# Tuning an antibody Fv against a Streptomyces RelE/ParE toxin

The target is a type II toxin-antitoxin system RelE/ParE family toxin from Streptomyces.

Target sequence, possibly a single domain: MYELRYDPIIETVWDSLPDQARDRFDRAILAACEDPFGTTEPYGIDDGITRTLVLPETAAVLLVSHAPRKILRILQITHLG

Starting Fv, with the heavy chain (HC) and light chain (LC) each numbered sequentially: VH: QVQLVQSGAEVKKPGASVKVSCKASGYLFDFLYSHWVRQAPGQGLEWMGRIRLSSKLIKYAPRLQDRVTMTRDTSTSTVYMELSSLRSEDTAVYYCAREEYDDGKPYLVWGQGTTVTVSS VL: DVVMTQSPLSLPVTLGQPASISCKSSQSVVNSDGNNYLNWFQQRPGQSPRRLIYKASNRESGVPDRFSGSGSGTDFTLKISRVEAEDVGVYYCMQDLNGIGTFGQGTRLEIK

All structures and binding outcomes here are in silico predictions, not measurements.

## Candidate 1: HC Ser54Leu

With HC Ser54Leu, in CDR-H2, predicted engagement of the target wanes. The serine only grazes target Tyr6 and Glu11, and with leucine the Fv has no reliable placement. A branched side chain may fit poorly here, but there are no trustworthy contacts to confirm that.

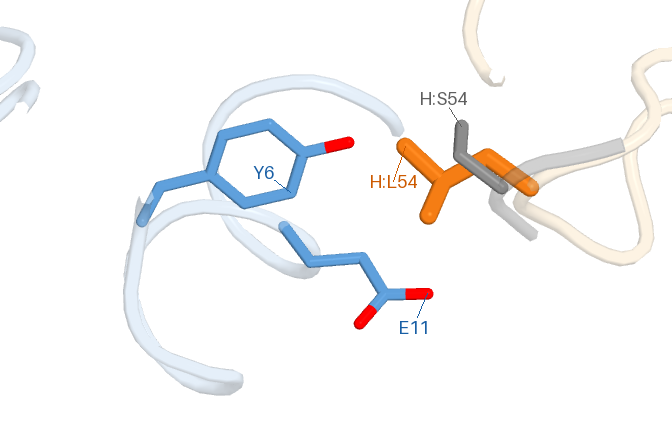
HC Ser54Leu with target Tyr6 and Glu11, showing the old side chain in gray, the new one in orange and target residues in blue. Here and below, any dashes link polar atoms that lie close in one sampled model; some don't hold up in repeat predictions, and the text doesn't count them.

## Candidate 2: HC Phe31Val

Carrying HC Phe31Val, in CDR-H1, the modelled complex appears far less stable than that of the parent sequence, the best design so far. The phenylalanine ring sits against target Leu4, Trp14, Asp26, Ile29 and Leu30, a mostly hydrophobic patch where a strand meets helices. Valine is probably too small to span it, and the binding mode becomes uncertain.

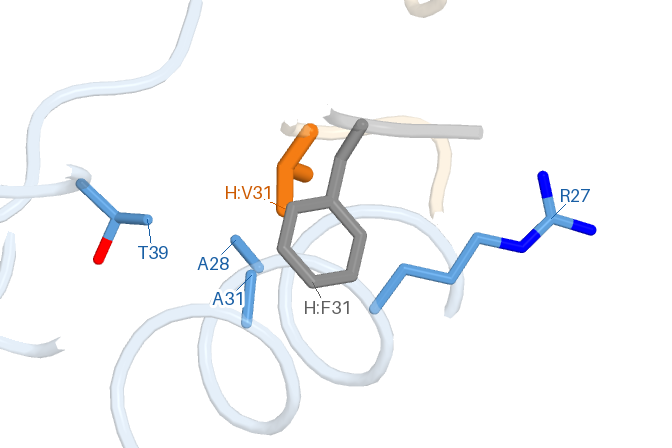
HC Phe31Val with target Arg27, Ala28, Ala31 and Thr39, the old binder overlaid on the new pose.

## Candidate 3: HC Phe29Tyr and Ser54Met

For HC Phe29Tyr with Ser54Met, the call is better predicted binding. In CDR-H1, tyrosine keeps phenylalanine's packing against target Met1, Leu4, Leu30 and Cys33 and adds a hydrogen bond to the backbone of target Tyr2. In CDR-H2, the long, flexible methionine lies against target Tyr6, Glu11 and Trp14, a surface serine hardly reaches.

The unchanged HC Tyr27 also gains contact with target Glu3 and a hydrogen bond to the target Leu4 backbone. Either substitution could be responsible for the improvement, and both are carried forward.

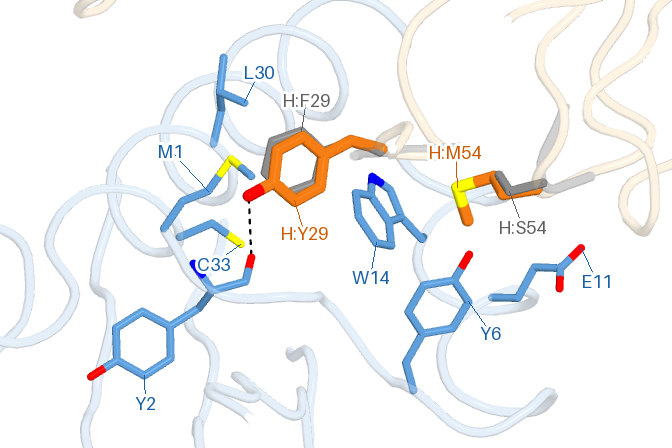
HC Phe29Tyr and Ser54Met with target Met1, Tyr2, Tyr6, Glu11, Trp14, Leu30 and Cys33.

## Candidate 4: HC Tyr27Phe and Tyr101Pro

With HC Tyr27Phe and Tyr101Pro, the Fv is predicted to bind more loosely. Without its hydroxyl, CDR-H1 residue 27 loses both the hydrogen bond to target Leu4 and its contact with Glu3. In CDR-H3, tyrosine rests on target Arg27 and Leu30, whereas proline meets target Met1 in a shifted pose. Both losses could matter, and this pairing cannot separate them.

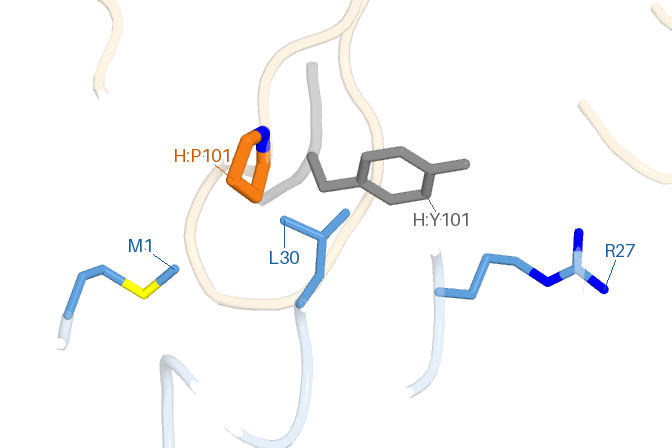
HC Tyr101Pro with target Met1, Arg27 and Leu30.

## Candidate 5: HC Asp103Asn

HC Asp103Asn, in CDR-H3, outperforms the parent sequence in the predictions. Both side chains merely brush target Glu34, so no new contact accounts for the gain. Replacing a carboxylate with a neutral amide of similar size plausibly eases repulsion from that glutamate. The asparagine joins the parent sequence.

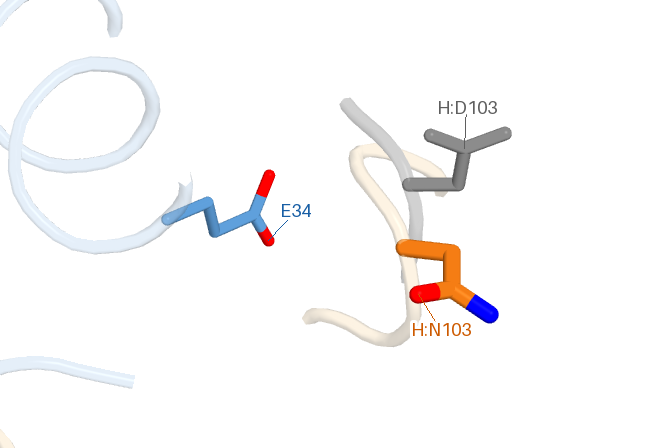
HC Asp103Asn with target Glu34.

## Candidate 6: HC Tyr29Asn

Modelling HC Tyr29Asn suggests far poorer binding. The tyrosine's contacts with target Met1, Leu4, Leu30 and Cys33 disappear, along with its bond to the Tyr2 backbone. The Fv adopts a different pose, in which asparagine touches and hydrogen-bonds to target Asp26. A small polar group apparently cannot replace an aromatic ring on this nonpolar surface.

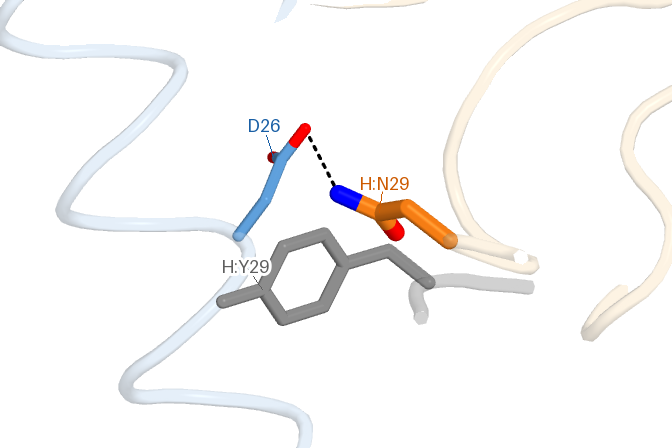
HC Tyr29Asn with target Asp26, the old binder overlaid on the new pose.

## Candidate 7: HC Arg52Lys

With HC Arg52Lys, in CDR-H2, predicted engagement weakens. Arginine forms salt bridges with target Asp15 and Asp26, while lysine keeps only the one to Asp26. Both sit near the like charge of target Arg22. Since the charge is conserved, the difference probably comes from arginine's broad guanidinium group, which can bond in more directions.

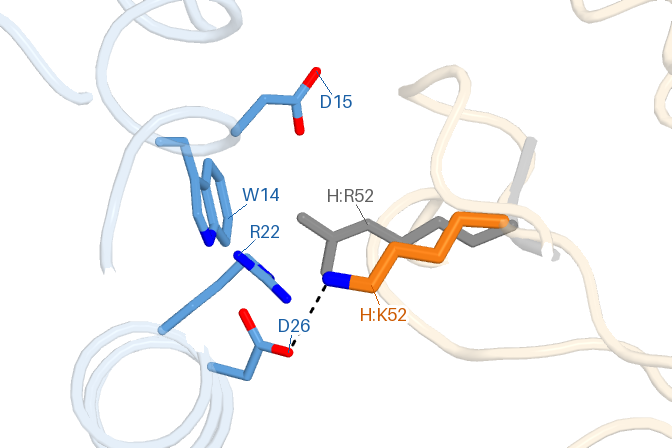
HC Arg52Lys with target Trp14, Asp15, Arg22 and Asp26.

## Candidate 8: HC Phe31Val and Met54Ser

Carrying HC Phe31Val and Met54Ser, the modelled complex appears far less stable than the parent's. The Fv sits differently, with valine reaching target Trp14, Asp26 and Leu30 but missing Leu4 and Ile29. Serine touches target Leu4 and gives up methionine's contacts with Tyr6, Glu11 and Trp14. Valine alone is very costly in candidate 2, so it may explain much of this drop, though serine's share is unknown.

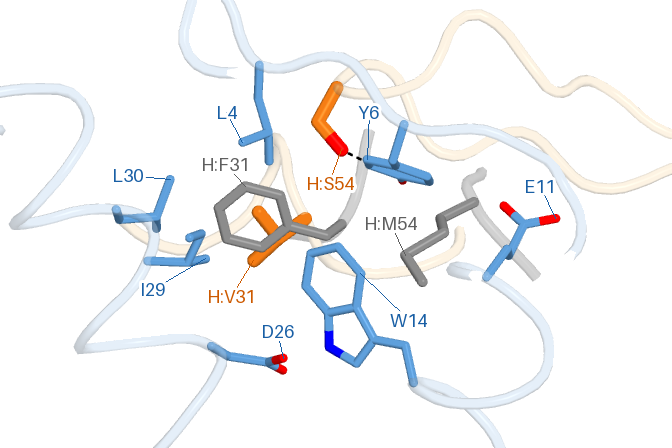
HC Phe31Val and Met54Ser with target Leu4, Tyr6, Glu11, Trp14, Asp26, Ile29 and Leu30.

## Candidate 9: HC Arg50His

For HC Arg50His, in CDR-H2, the call is far worse predicted binding. The arginine lies close to target Arg22, a seemingly unfavorable pairing. Histidine makes no consistent target contact, and HC Arg52 now presses against target Arg22. These contacts do not readily explain so large a loss, although HC Arg50 may help hold neighboring side chains in place.

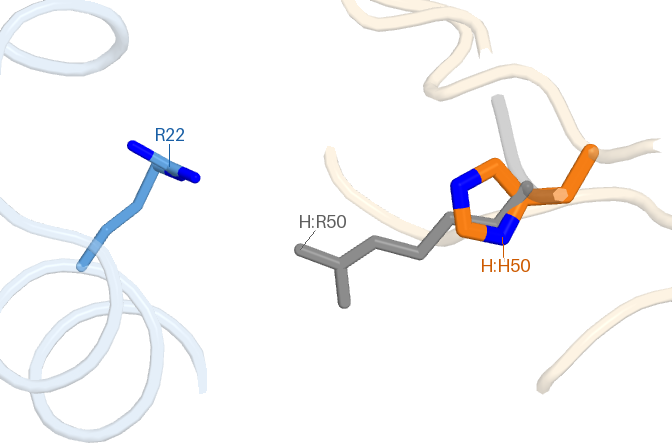
HC Arg50His with target Arg22.

## Candidate 10: HC Leu57Gly

With HC Leu57Gly, in CDR-H2, the Fv is expected to bind more loosely. Leucine leans on target Arg22, and glycine has no side chain to do the same. HC Lys56 picks up contact with target Asp15, but HC Met54 loses target Tyr6 and Glu11. The leucine may therefore steady the loop as well as supply packing of its own.

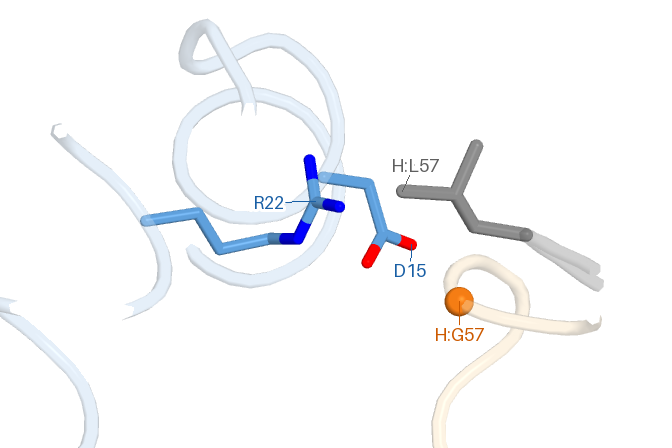
HC Leu57Gly with target Asp15 and Arg22.

## Candidate 11: HC Ser55Gly

HC Ser55Gly, in CDR-H2, outperforms the parent sequence by a wide predicted margin. Serine's hydrogen bond to target Asp15 gives way to a backbone hydrogen bond between glycine and target Glu11, while HC Lys56 makes a backbone hydrogen bond with Asp15. Farther away, HC Tyr101 gains a hydrogen bond to target Arg27, and HC Asp30 loses one to target Tyr6.

Glycine's small size and conformational freedom probably let the loop settle closer to the target helix. The substitution is carried forward.

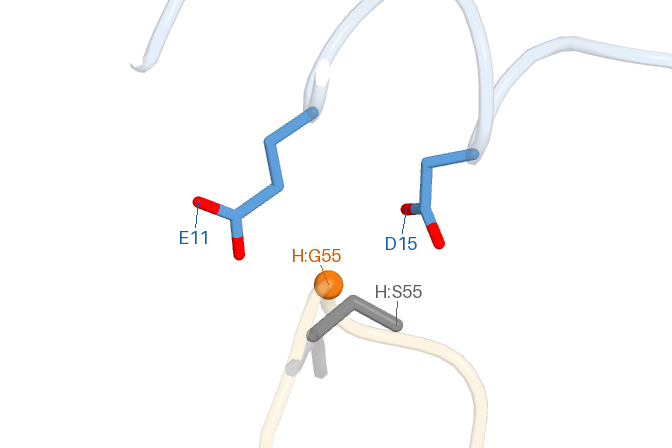
HC Ser55Gly with target Glu11 and Asp15.

## Candidate 12: HC Phe31Ile

Modelling HC Phe31Ile suggests poorer binding. Isoleucine keeps the ring's contacts with target Leu4, Trp14 and Leu30 but misses Asp26 and Ile29. HC Asp30 regains its bond to target Tyr6 and HC Leu32 meets target Leu30, while HC Tyr101 loses its bond to target Arg27. The penalty is milder than valine's on an earlier parent, consistent with a larger hydrophobic group filling more of the ring's space.

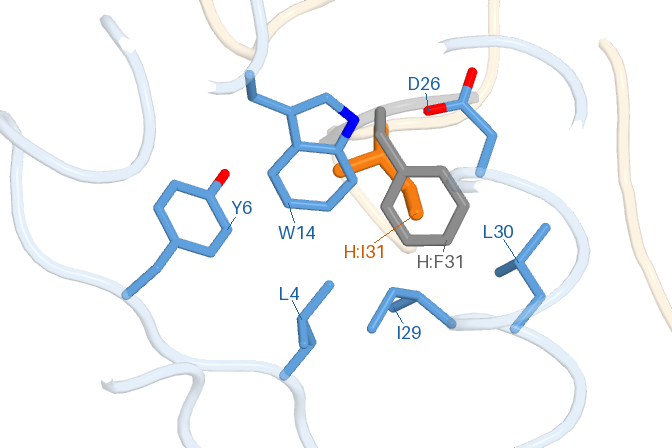
HC Phe31Ile with target Leu4, Tyr6, Trp14, Asp26, Ile29 and Leu30.

## Candidate 13: HC Phe31Ser

With HC Phe31Ser, predicted engagement falls sharply. No dependable binding geometry emerges, so serine's contacts cannot be read. Being small and polar, it likely offers little to the patch around target Leu4, Trp14 and Leu30 that phenylalanine covers.

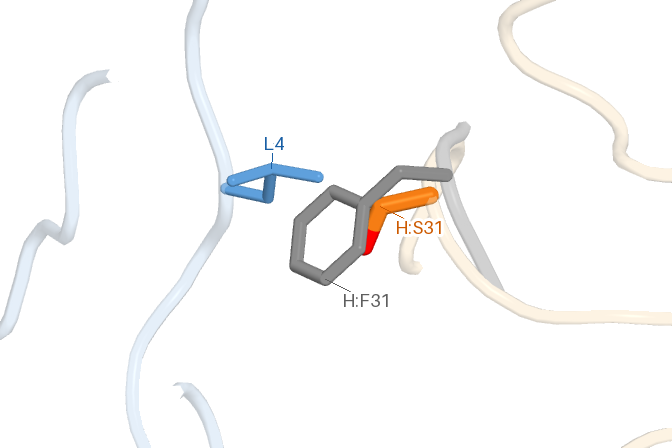
HC Phe31Ser with target Leu4, the old binder overlaid on the new pose.

## Candidate 14: HC Asn103Arg

Carrying HC Asn103Arg, the modelled complex appears about as stable as the parent's. Like asparagine, arginine only skims target Glu34, and no salt bridge forms. HC Tyr101 also loses its hydrogen bond to target Arg27. Together with candidate 5, this suggests that removing the negative charge matters more than adding a positive one. The parent sequence keeps asparagine.

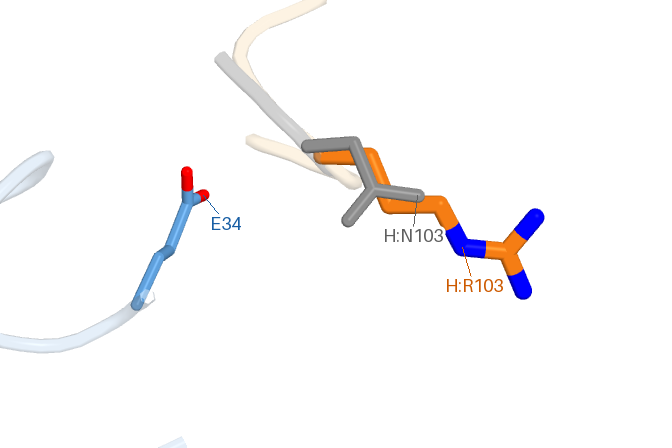
HC Asn103Arg with target Glu34.

## Candidate 15: HC Tyr33Asn

For HC Tyr33Asn, in CDR-H1, the call is far worse predicted binding. The tyrosine makes only glancing contact with target Arg22 and Asp26, yet without it the Fv cannot be placed with any certainty. Direct contacts do not explain this. The ring may instead support the shape of the binding loops.

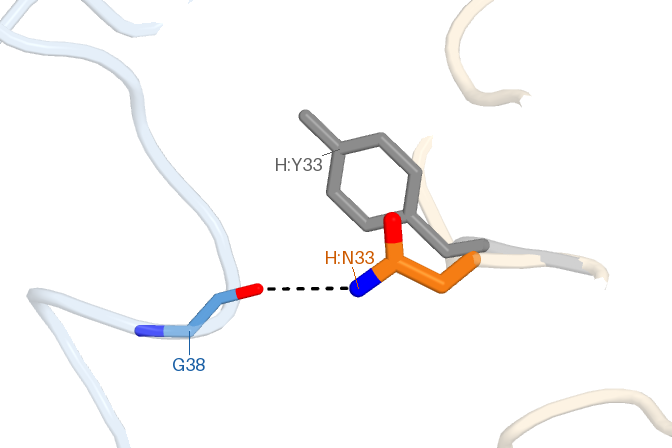
HC Tyr33Asn with target Gly38, the old binder overlaid on the new pose.

## Candidate 16: HC Tyr27His and Arg52Lys

With HC Tyr27His and Arg52Lys, the Fv is predicted to bind more loosely. The shorter histidine lightly touches target Met1, Tyr2 and Glu3, losing tyrosine's packing against Glu3 and its bond to the Leu4 backbone. Lysine, like arginine in this parent, bridges to target Asp26 and lies near Arg22. The visible loss is at HC position 27, but lysine alone is unfavorable in candidate 7, so both may contribute.

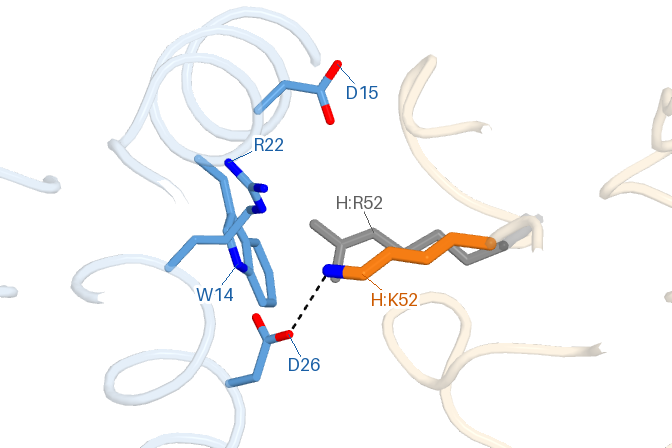
HC Arg52Lys with target Trp14, Asp15, Arg22 and Asp26.

## Candidate 17: HC Phe31Arg

HC Phe31Arg underperforms the parent sequence by a wide predicted margin. Phenylalanine's well-defined packing gives way to an unresolved binding mode. Although target Asp26 borders the site, placing a charge among target Leu4, Trp14, Ile29 and Leu30 is probably too costly.

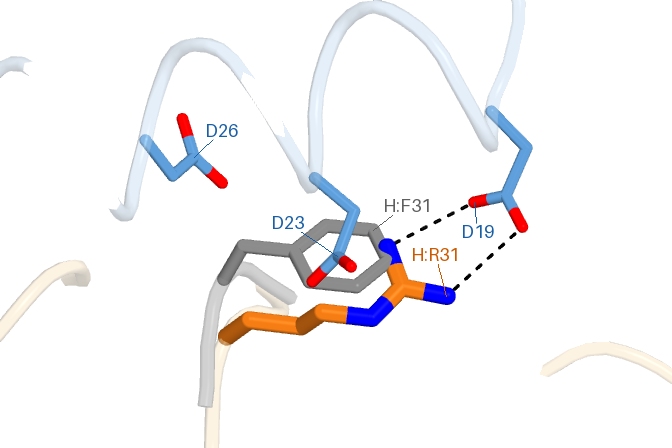
HC Phe31Arg with target Asp19, Asp23 and Asp26, the old binder overlaid on the new pose.

## What this target wants from a binder

Candidate 11 is the best design overall, carrying HC Phe29Tyr, Ser54Met, Ser55Gly and Asp103Asn. It is predicted to bind far better than the starting Fv, with a confidently modelled interface.

Final sequence: VH: QVQLVQSGAEVKKPGASVKVSCKASGYLYDFLYSHWVRQAPGQGLEWMGRIRLMGKLIKYAPRLQDRVTMTRDTSTSTVYMELSSLRSEDTAVYYCAREEYDNGKPYLVWGQGTTVTVSS VL: DVVMTQSPLSLPVTLGQPASISCKSSQSVVNSDGNNYLNWFQQRPGQSPRRLIYKASNRESGVPDRFSGSGSGTDFTLKISRVEAEDVGVYYCMQDLNGIGTFGQGTRLEIK

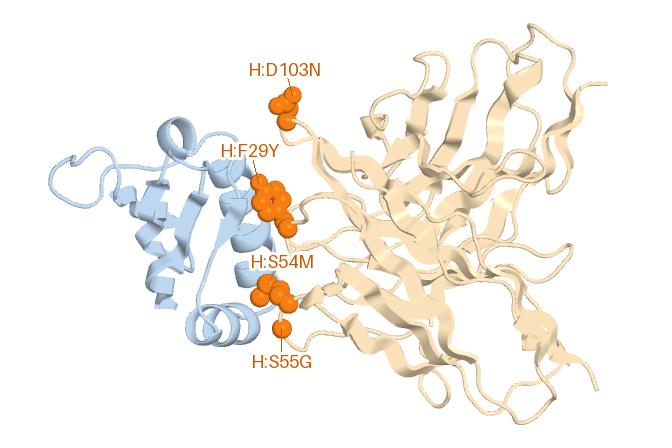
The whole final complex, with the target in pale blue, the binder in pale orange and side chains that differ from the start as orange spheres.

The predictions favor aromatic CDR-H1 residues against the target's hydrophobic patch and N-terminal segment. HC Phe31 beats every replacement tried, with isoleucine the least damaging. Tyrosines at HC 27 and 29 combine packing with hydrogen bonds to the target backbone.

In CDR-H2, they favor glycine at HC 55 beside target Glu11, arginine at HC 52 for target Asp26 and leucine at HC 57 against target Arg22. Methionine at HC 54 fits against target Glu11 and Trp14, though its benefit is never isolated. In CDR-H3, a neutral or positive residue at HC 103 fares better than aspartate.

Polar contacts complete the modelled interface, though none is tested on its own: HC Lys59 with target Asp19, HC Gly104 with target Glu34, LC Ser32 with target Gln20, and HC Tyr101 with target Arg27, its ring resting on target Leu30.

The predictions argue against smaller or charged residues at HC 31, asparagine at HC 29, lysine at HC 52, leucine at HC 54 and glycine at HC 57. They also favor keeping HC Tyr33 and Arg50, which appear to matter far more than their sparse target contacts suggest.